Designing a minibinder against Rpo8

The target was DNA-directed RNA polymerase subunit Rpo8 from Thermoprotei.

Target sequence: MSIKVGPNNVVYEGVVKNVEKSLIPQVLIVTVESPDIKTTFDIHKMLKNFEVNDRVRITISKVRPNFKEGVDLVMKGYIVSKKVGEGIYKLIISLWGFLLIVESKSDAIYNLFDYMDEIYFKVEVI

Starting binder: QEKLPGKIIEDREEFYEIFIKNSSKEAVELFLKRVKRPISKDDLNEMVKVMKKHGYDVEELLKQ

Folding the sequences together gives this model.
């Protein structure tokens, strides 16, 4: 599955490659790897609905996405930083204090979102 | 510890309630310092409101 870029959202698939402990107790740091995209995010351990090696679909959207209650993880946040360096387009998002970092070799995700845009972050196990 | 798989968190107050209710005192205090960063005072104010509901002495903690 490839990245799908719409006017208000981006959808891509990846594999959960790592789940490690944060310096903040009960908080985990998750790494999802996709072709040309690395997604790293904080999550409280009680909210985790996936395991290492699960395939996931990630949606980052300016508008409220569809979701399956009791199944999908959905959080909200806003863009706090955009950086480009060494062929990597980096988007840093705050999920009200948790961090979500999207690093891509393509500018498609980077160009869709602007500083302080409010967004939804959805993780589906597929 | 109780799991909340498939949780939809669209409300910032709900987010802080879930975090604070389900985290150790150490975790909440460390997270407060992260939210205190000057990116959004609205986030800080909301977290402080929820912390006070749960009995934290936030004024003392913010002096650190």

All structures and effects on binding described here were computed, and none was tested by experiment.

Variant 1. E26D/D43L changed two acidic binder residues. E26 in helix 2 rested against target P25, while D43 in helix 3 hydrogen-bonded to target Y78 and lay against Y78 and W96. Predicted binding was reduced, so the starting sequence remained the working design. The shorter D26 made no stable contact, and L43 still touched both rings but could not supply the hydrogen bond. Either loss may have mattered.

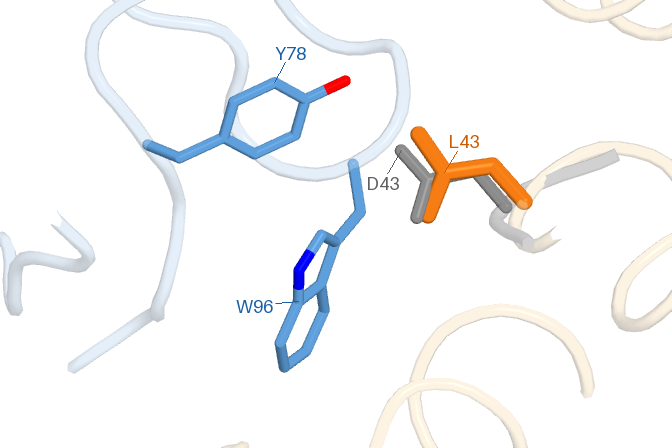
D43L is shown with the old side chain in gray, the new one in orange, and target Y78 and W96 in blue. Each close-up shows one of several predicted models, with close polar atoms joined by dashes; the description keeps to bonds found in a majority of the models.

Variant 2. S23Q/S40F replaced two loop serines: S23 hydrogen-bonded to target H44, and S40 only grazed target Y78. Predicted binding was essentially unchanged, and neither substitution was kept. Q23 bonded to target Q26 and H44, and F40 settled against target S94, G97 and L99. However, binder K7 and I9 lost their backbone hydrogen bonds to target V74, so gains in one region may have offset losses in another.

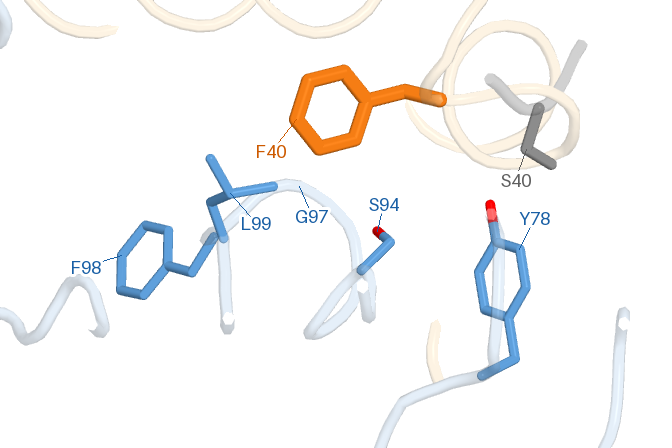
S40F is shown near target Y78, S94, G97, F98 and L99, with the old binder overlaid on the new pose.

Variant 3. G6V/K7W enlarged two residues of the N-terminal loop. Their backbones had bonded to target G70 and V74, respectively, and K7 also touched target L47. The pair was predicted to be harmless but offered no clear gain, and the working design stayed. V6 lost the G70 bond but met L47, while W7 kept the V74 bond and reached target F67, E69 and G70. The new packing perhaps compensated for the missing bond.

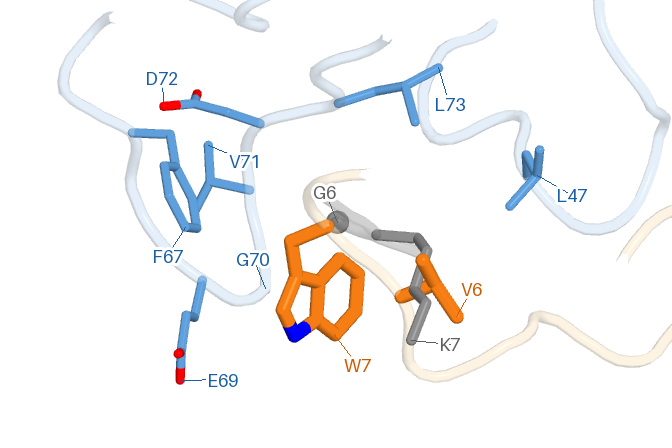
G6V/K7W is shown with target L47, F67, E69, G70 and neighboring residues.

Variant 4. K3Y/K7Y exchanged two lysines in that loop for aromatic rings. K3 had only brushed target K45, M46 and K48, whereas K7 contacted L47 and bonded to the V74 backbone. This was a poorer predicted binder and was set aside. Y3 lay against target M46, and Y7 left L47 while making backbone bonds to target D72 and V74. These mixed changes did not clearly explain the decline.

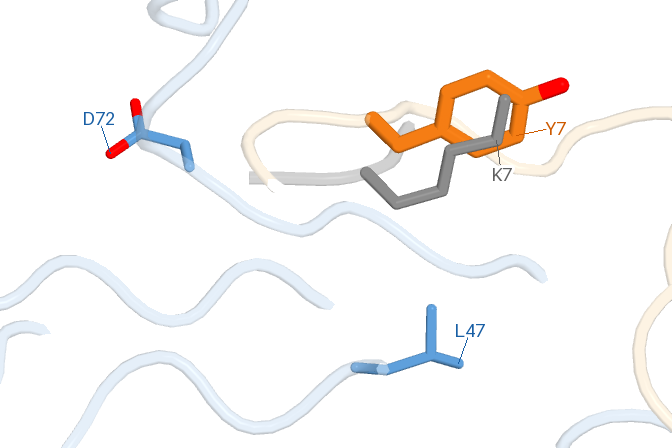
K7Y is shown beside target L47 and D72.

Variant 5. K3I/E10G altered the loosely engaged K3 along with loop residue E10, which lay against target R64 and formed a salt bridge with it. Predicted affinity decreased sharply, and the pair was dropped. I3 found no lasting partner, G10 lost the salt bridge, and backbone bonds from binder L4 to target M46 and from K7 to target V74 disappeared. Glycine removes the charge and adds flexibility, which may have loosened the loop, although I3 could also have contributed.

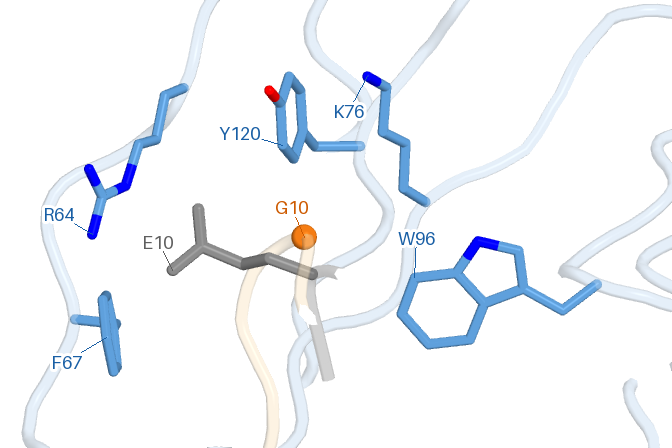
E10G is shown with target R64, F67, K76, W96 and Y120.

Variant 6. K3P/R12K changed K3, at the fringe of the interface near target M46, and R12 in helix 1, which leaned on target W96. Predicted binding was improved, and this became the working design. P3 only skimmed target M46 and K48, and K12 still met W96, so the contacts gave no clear explanation. Proline may have helped by restricting the loop's motion, but its effect was not separated from that of K12.

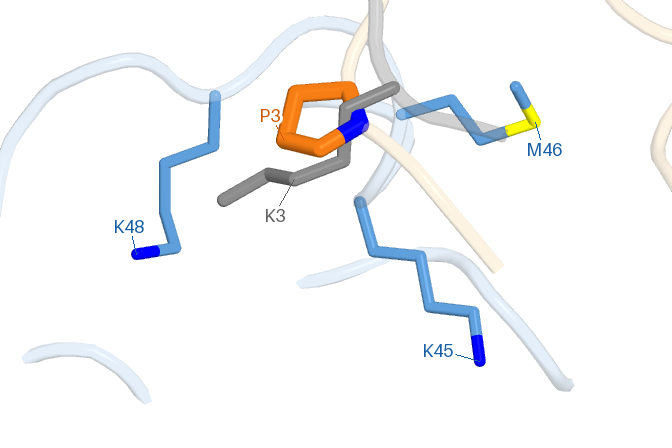
K3P is shown near target K45, M46 and K48.

Variant 7. D11S/N22R replaced loop residue D11, in marginal contact with target W96, and N22 in helix 1, which touched target M46 and bonded through its backbone to H44. The result was a better predicted binder, and both substitutions joined the working design. The new residues kept the same contacts, while binder L4 lost its packing against M46. A shift toward positive charge might have helped, but the contacts themselves did not account for the gain.

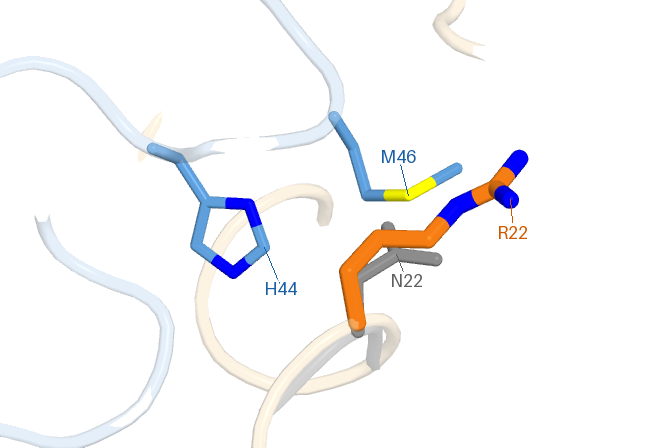
N22R is shown beside target H44 and M46.

Variant 8. R22D/P38V reversed the charge of R22, next to target H44 and M46, and replaced a loop proline that had no consistent target contact. Predicted binding was greatly reduced, and the working design was retained. D22 scarcely reached H44 or M46, and binder F19 lost contact with target V27, although new contacts formed elsewhere. The short, charged aspartate probably suited the nonpolar M46 poorly; removing the proline may also have altered its loop.

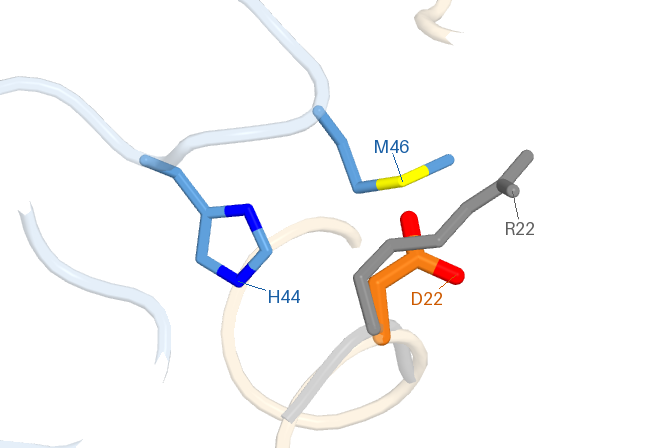
R22D is shown with target H44 and M46.

Variant 9. F15L/D43M changed F15 in helix 1, nestled among target M75, W96 and F98, and D43, the hydrogen-bond partner of target Y78. The combination was predicted to be very harmful and was discarded. L15 kept the same neighbors, but binder F31 lost contact with target I24. M43 touched Y78 and W96 without the hydrogen bond. Both a smaller side chain at 15 and the missing polar interaction were plausible costs.

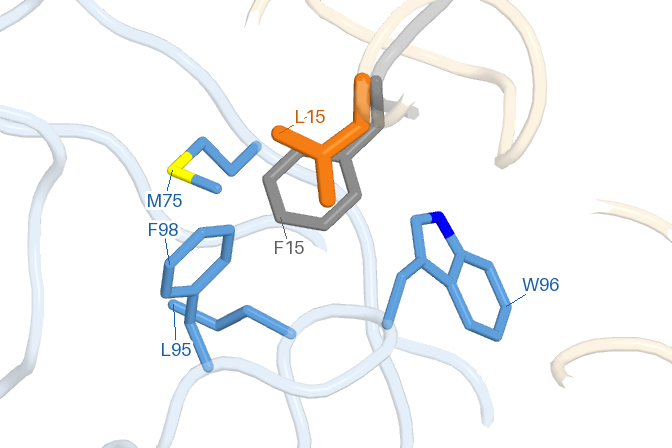
F15L is shown among target M75, L95, W96 and F98.

Variant 10. F15L/S40N paired the same replacement in the hydrophobic patch with a change at S40, which lightly touched target Y78. Predicted affinity decreased, and neither substitution was adopted. N40 sat more closely against Y78 and L15 retained its partners, yet binder F31 again separated from target I24. With D43 left in place, this result cast more suspicion on the loss of the aromatic ring.

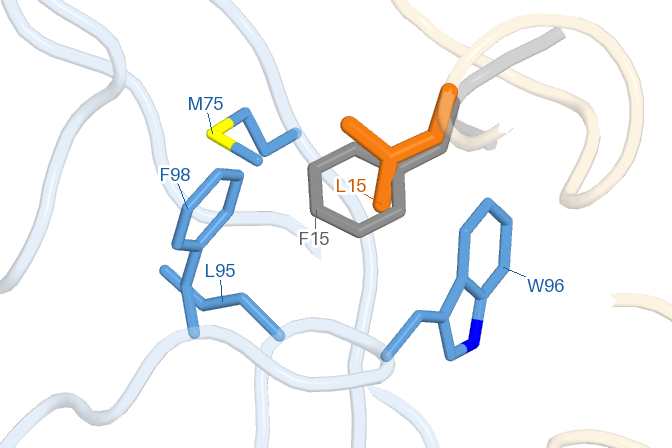
F15L is shown against target M75, L95, W96 and F98.

Variant 11. K7I/F15L altered K7, whose backbone now bonded to target D72 and V74, together with F15 and its packing against M75, W96 and F98. This was a much poorer predicted binder and was not carried forward. I7 preserved both backbone bonds, but L15 lost target M75 and binder F31 lost target I24. Leucine seemed to fill the patch less well than phenylalanine, though it was never tried alone.

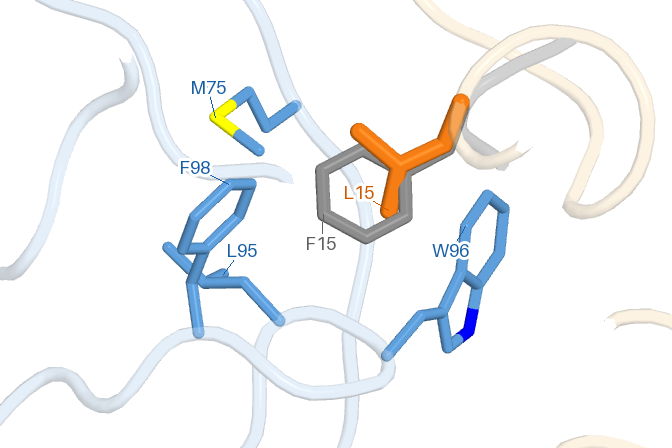
F15L is shown with target M75, L95, W96 and F98.

Variant 12. S11D/F19L restored aspartate at position 11, on the edge of target W96, and replaced F19 in helix 1, which contacted target V27, H44 and F98. Predicted binding was strongly reduced, leaving the working design as it was. D11 remained peripheral, while L19 reached only F98. The larger ring probably bridged a surface that leucine could not span, although the returning negative charge may have added to the cost.

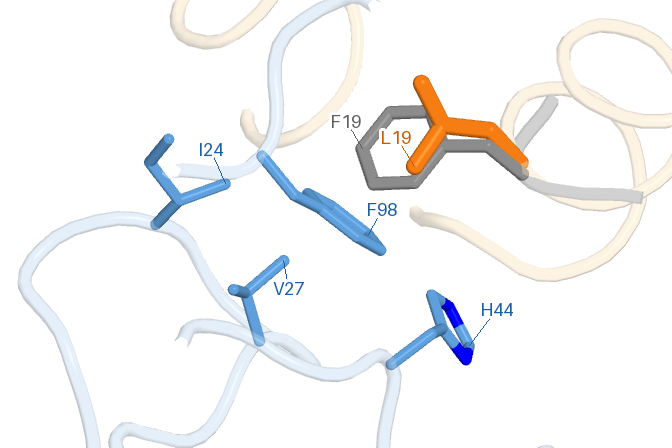
F19L is shown with target I24, V27, H44 and F98.

Variant 13. F15I/S40V put beta-branched residues in place of F15, against target M75, W96 and F98, and S40, just within reach of Y78. Predicted affinity decreased steeply, and the variant was rejected. V40 met target Y78 and M116, but I15 lost W96. Binder F31 also lost target I24, as in every variant that had replaced F15, suggesting that this ring helped position helix 2 as well.

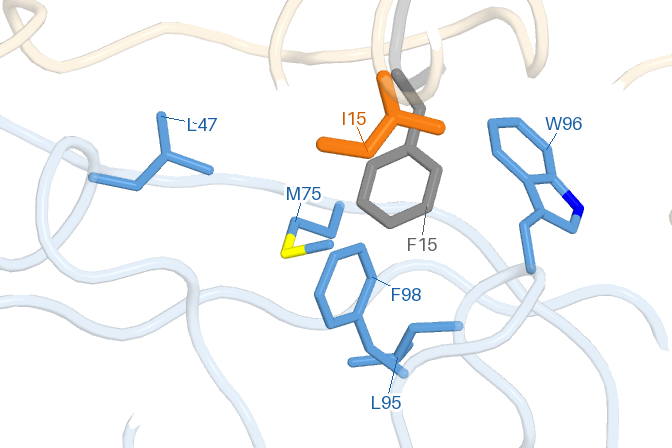
F15I is shown among target L47, M75, L95, W96 and F98.

Variant 14. R22Y/S23D changed adjacent residues where helix 1 gave way to a loop. Both had hydrogen-bonded to target H44, R22 through its backbone, and R22 also lay against M46. The pair was predicted to be highly harmful and was not kept. The binder could not be placed reliably on the target, so no particular contact could be blamed.

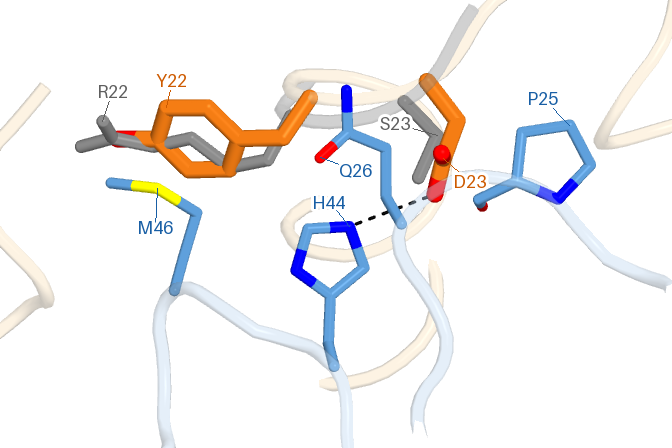
R22Y/S23D is shown with target P25, Q26, H44 and M46.

Variant 15. E10V/R22Y replaced the salt-bridge partner of target R64 and the arginine beside target H44 and M46. Predicted binding was greatly reduced, and the working design stood. V10 contacted target F67 and V74 instead of R64, and Y22 kept M46 but lost the H44 bond. Binder K7 also lost its backbone bonds to target D72 and V74. Added nonpolar contact apparently could not make up for these polar interactions.

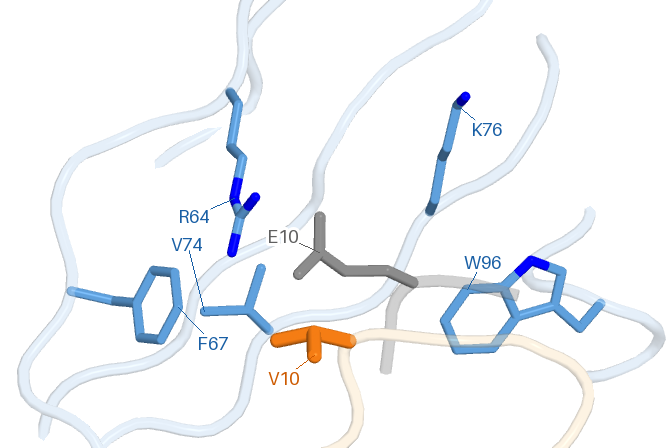
E10V is shown with target R64, F67, V74, K76 and W96.

Variant 16. S24T/D43L changed loop residue S24, which bonded to target Q26 through both backbone and side chain, and D43, which bonded to target Y78. A far poorer predicted binder resulted, and it was set aside. T24 retained only the backbone bond, while L43 touched Y78 and W96 without hydrogen bonding. The lost side-chain bonds likely outweighed a new one from the backbone of binder R22 to target Q26.

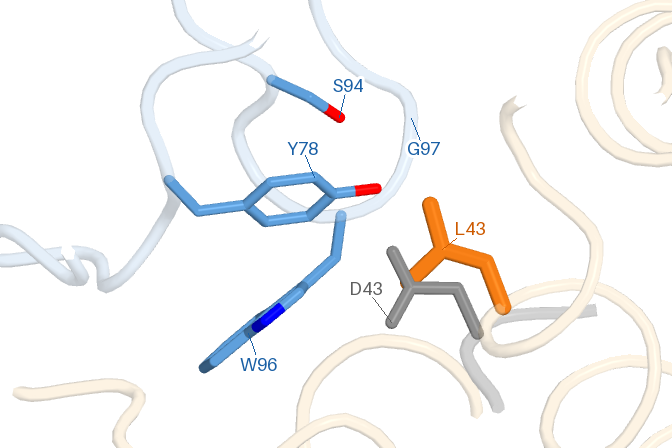
D43L is shown near target Y78, S94, W96 and G97.

The best predicted binder overall was variant 7, which carried K3P/D11S/R12K/N22R relative to the start.

Final binder: QEPLPGKIIESKEEFYEIFIKRSSKEAVELFLKRVKRPISKDDLNEMVKVMKKHGYDVEELLKQ

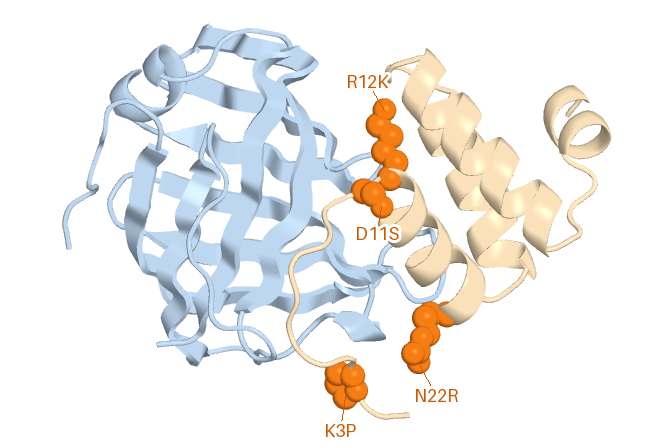
The final complex is shown with the target in pale blue, the binder in pale orange, and side chains that differ from the start as orange spheres.

The predictions favored keeping phenylalanine at binder position 15, against target M75, W96 and F98, and at 19, against target V27, H44 and F98. Every variant with a smaller aliphatic residue at either site fared worse. In the final model, binder Y16 also engaged target W96, L30 and F31 covered target I24, and R34 paired with target D42, but these positions were never varied. The binder's N-terminal loop added backbone hydrogen bonds through residues 4, 6, 7 and 9.

Around that core, the predictions favored specific polar partners: glutamate at 10 for target R64, serine at 24 for target Q26, aspartate at 43 for target Y78, and a neutral hydrogen-bonding residue at 23 for target H44. They also favored P3 with K12 and S11 with R22, although paired substitutions left individual contributions uncertain. They argued against aspartate or tyrosine at 22 and against nonpolar replacements at 10 or 43, while extra bulk at 6, 7 or 40 brought no net predicted benefit in the combinations tried.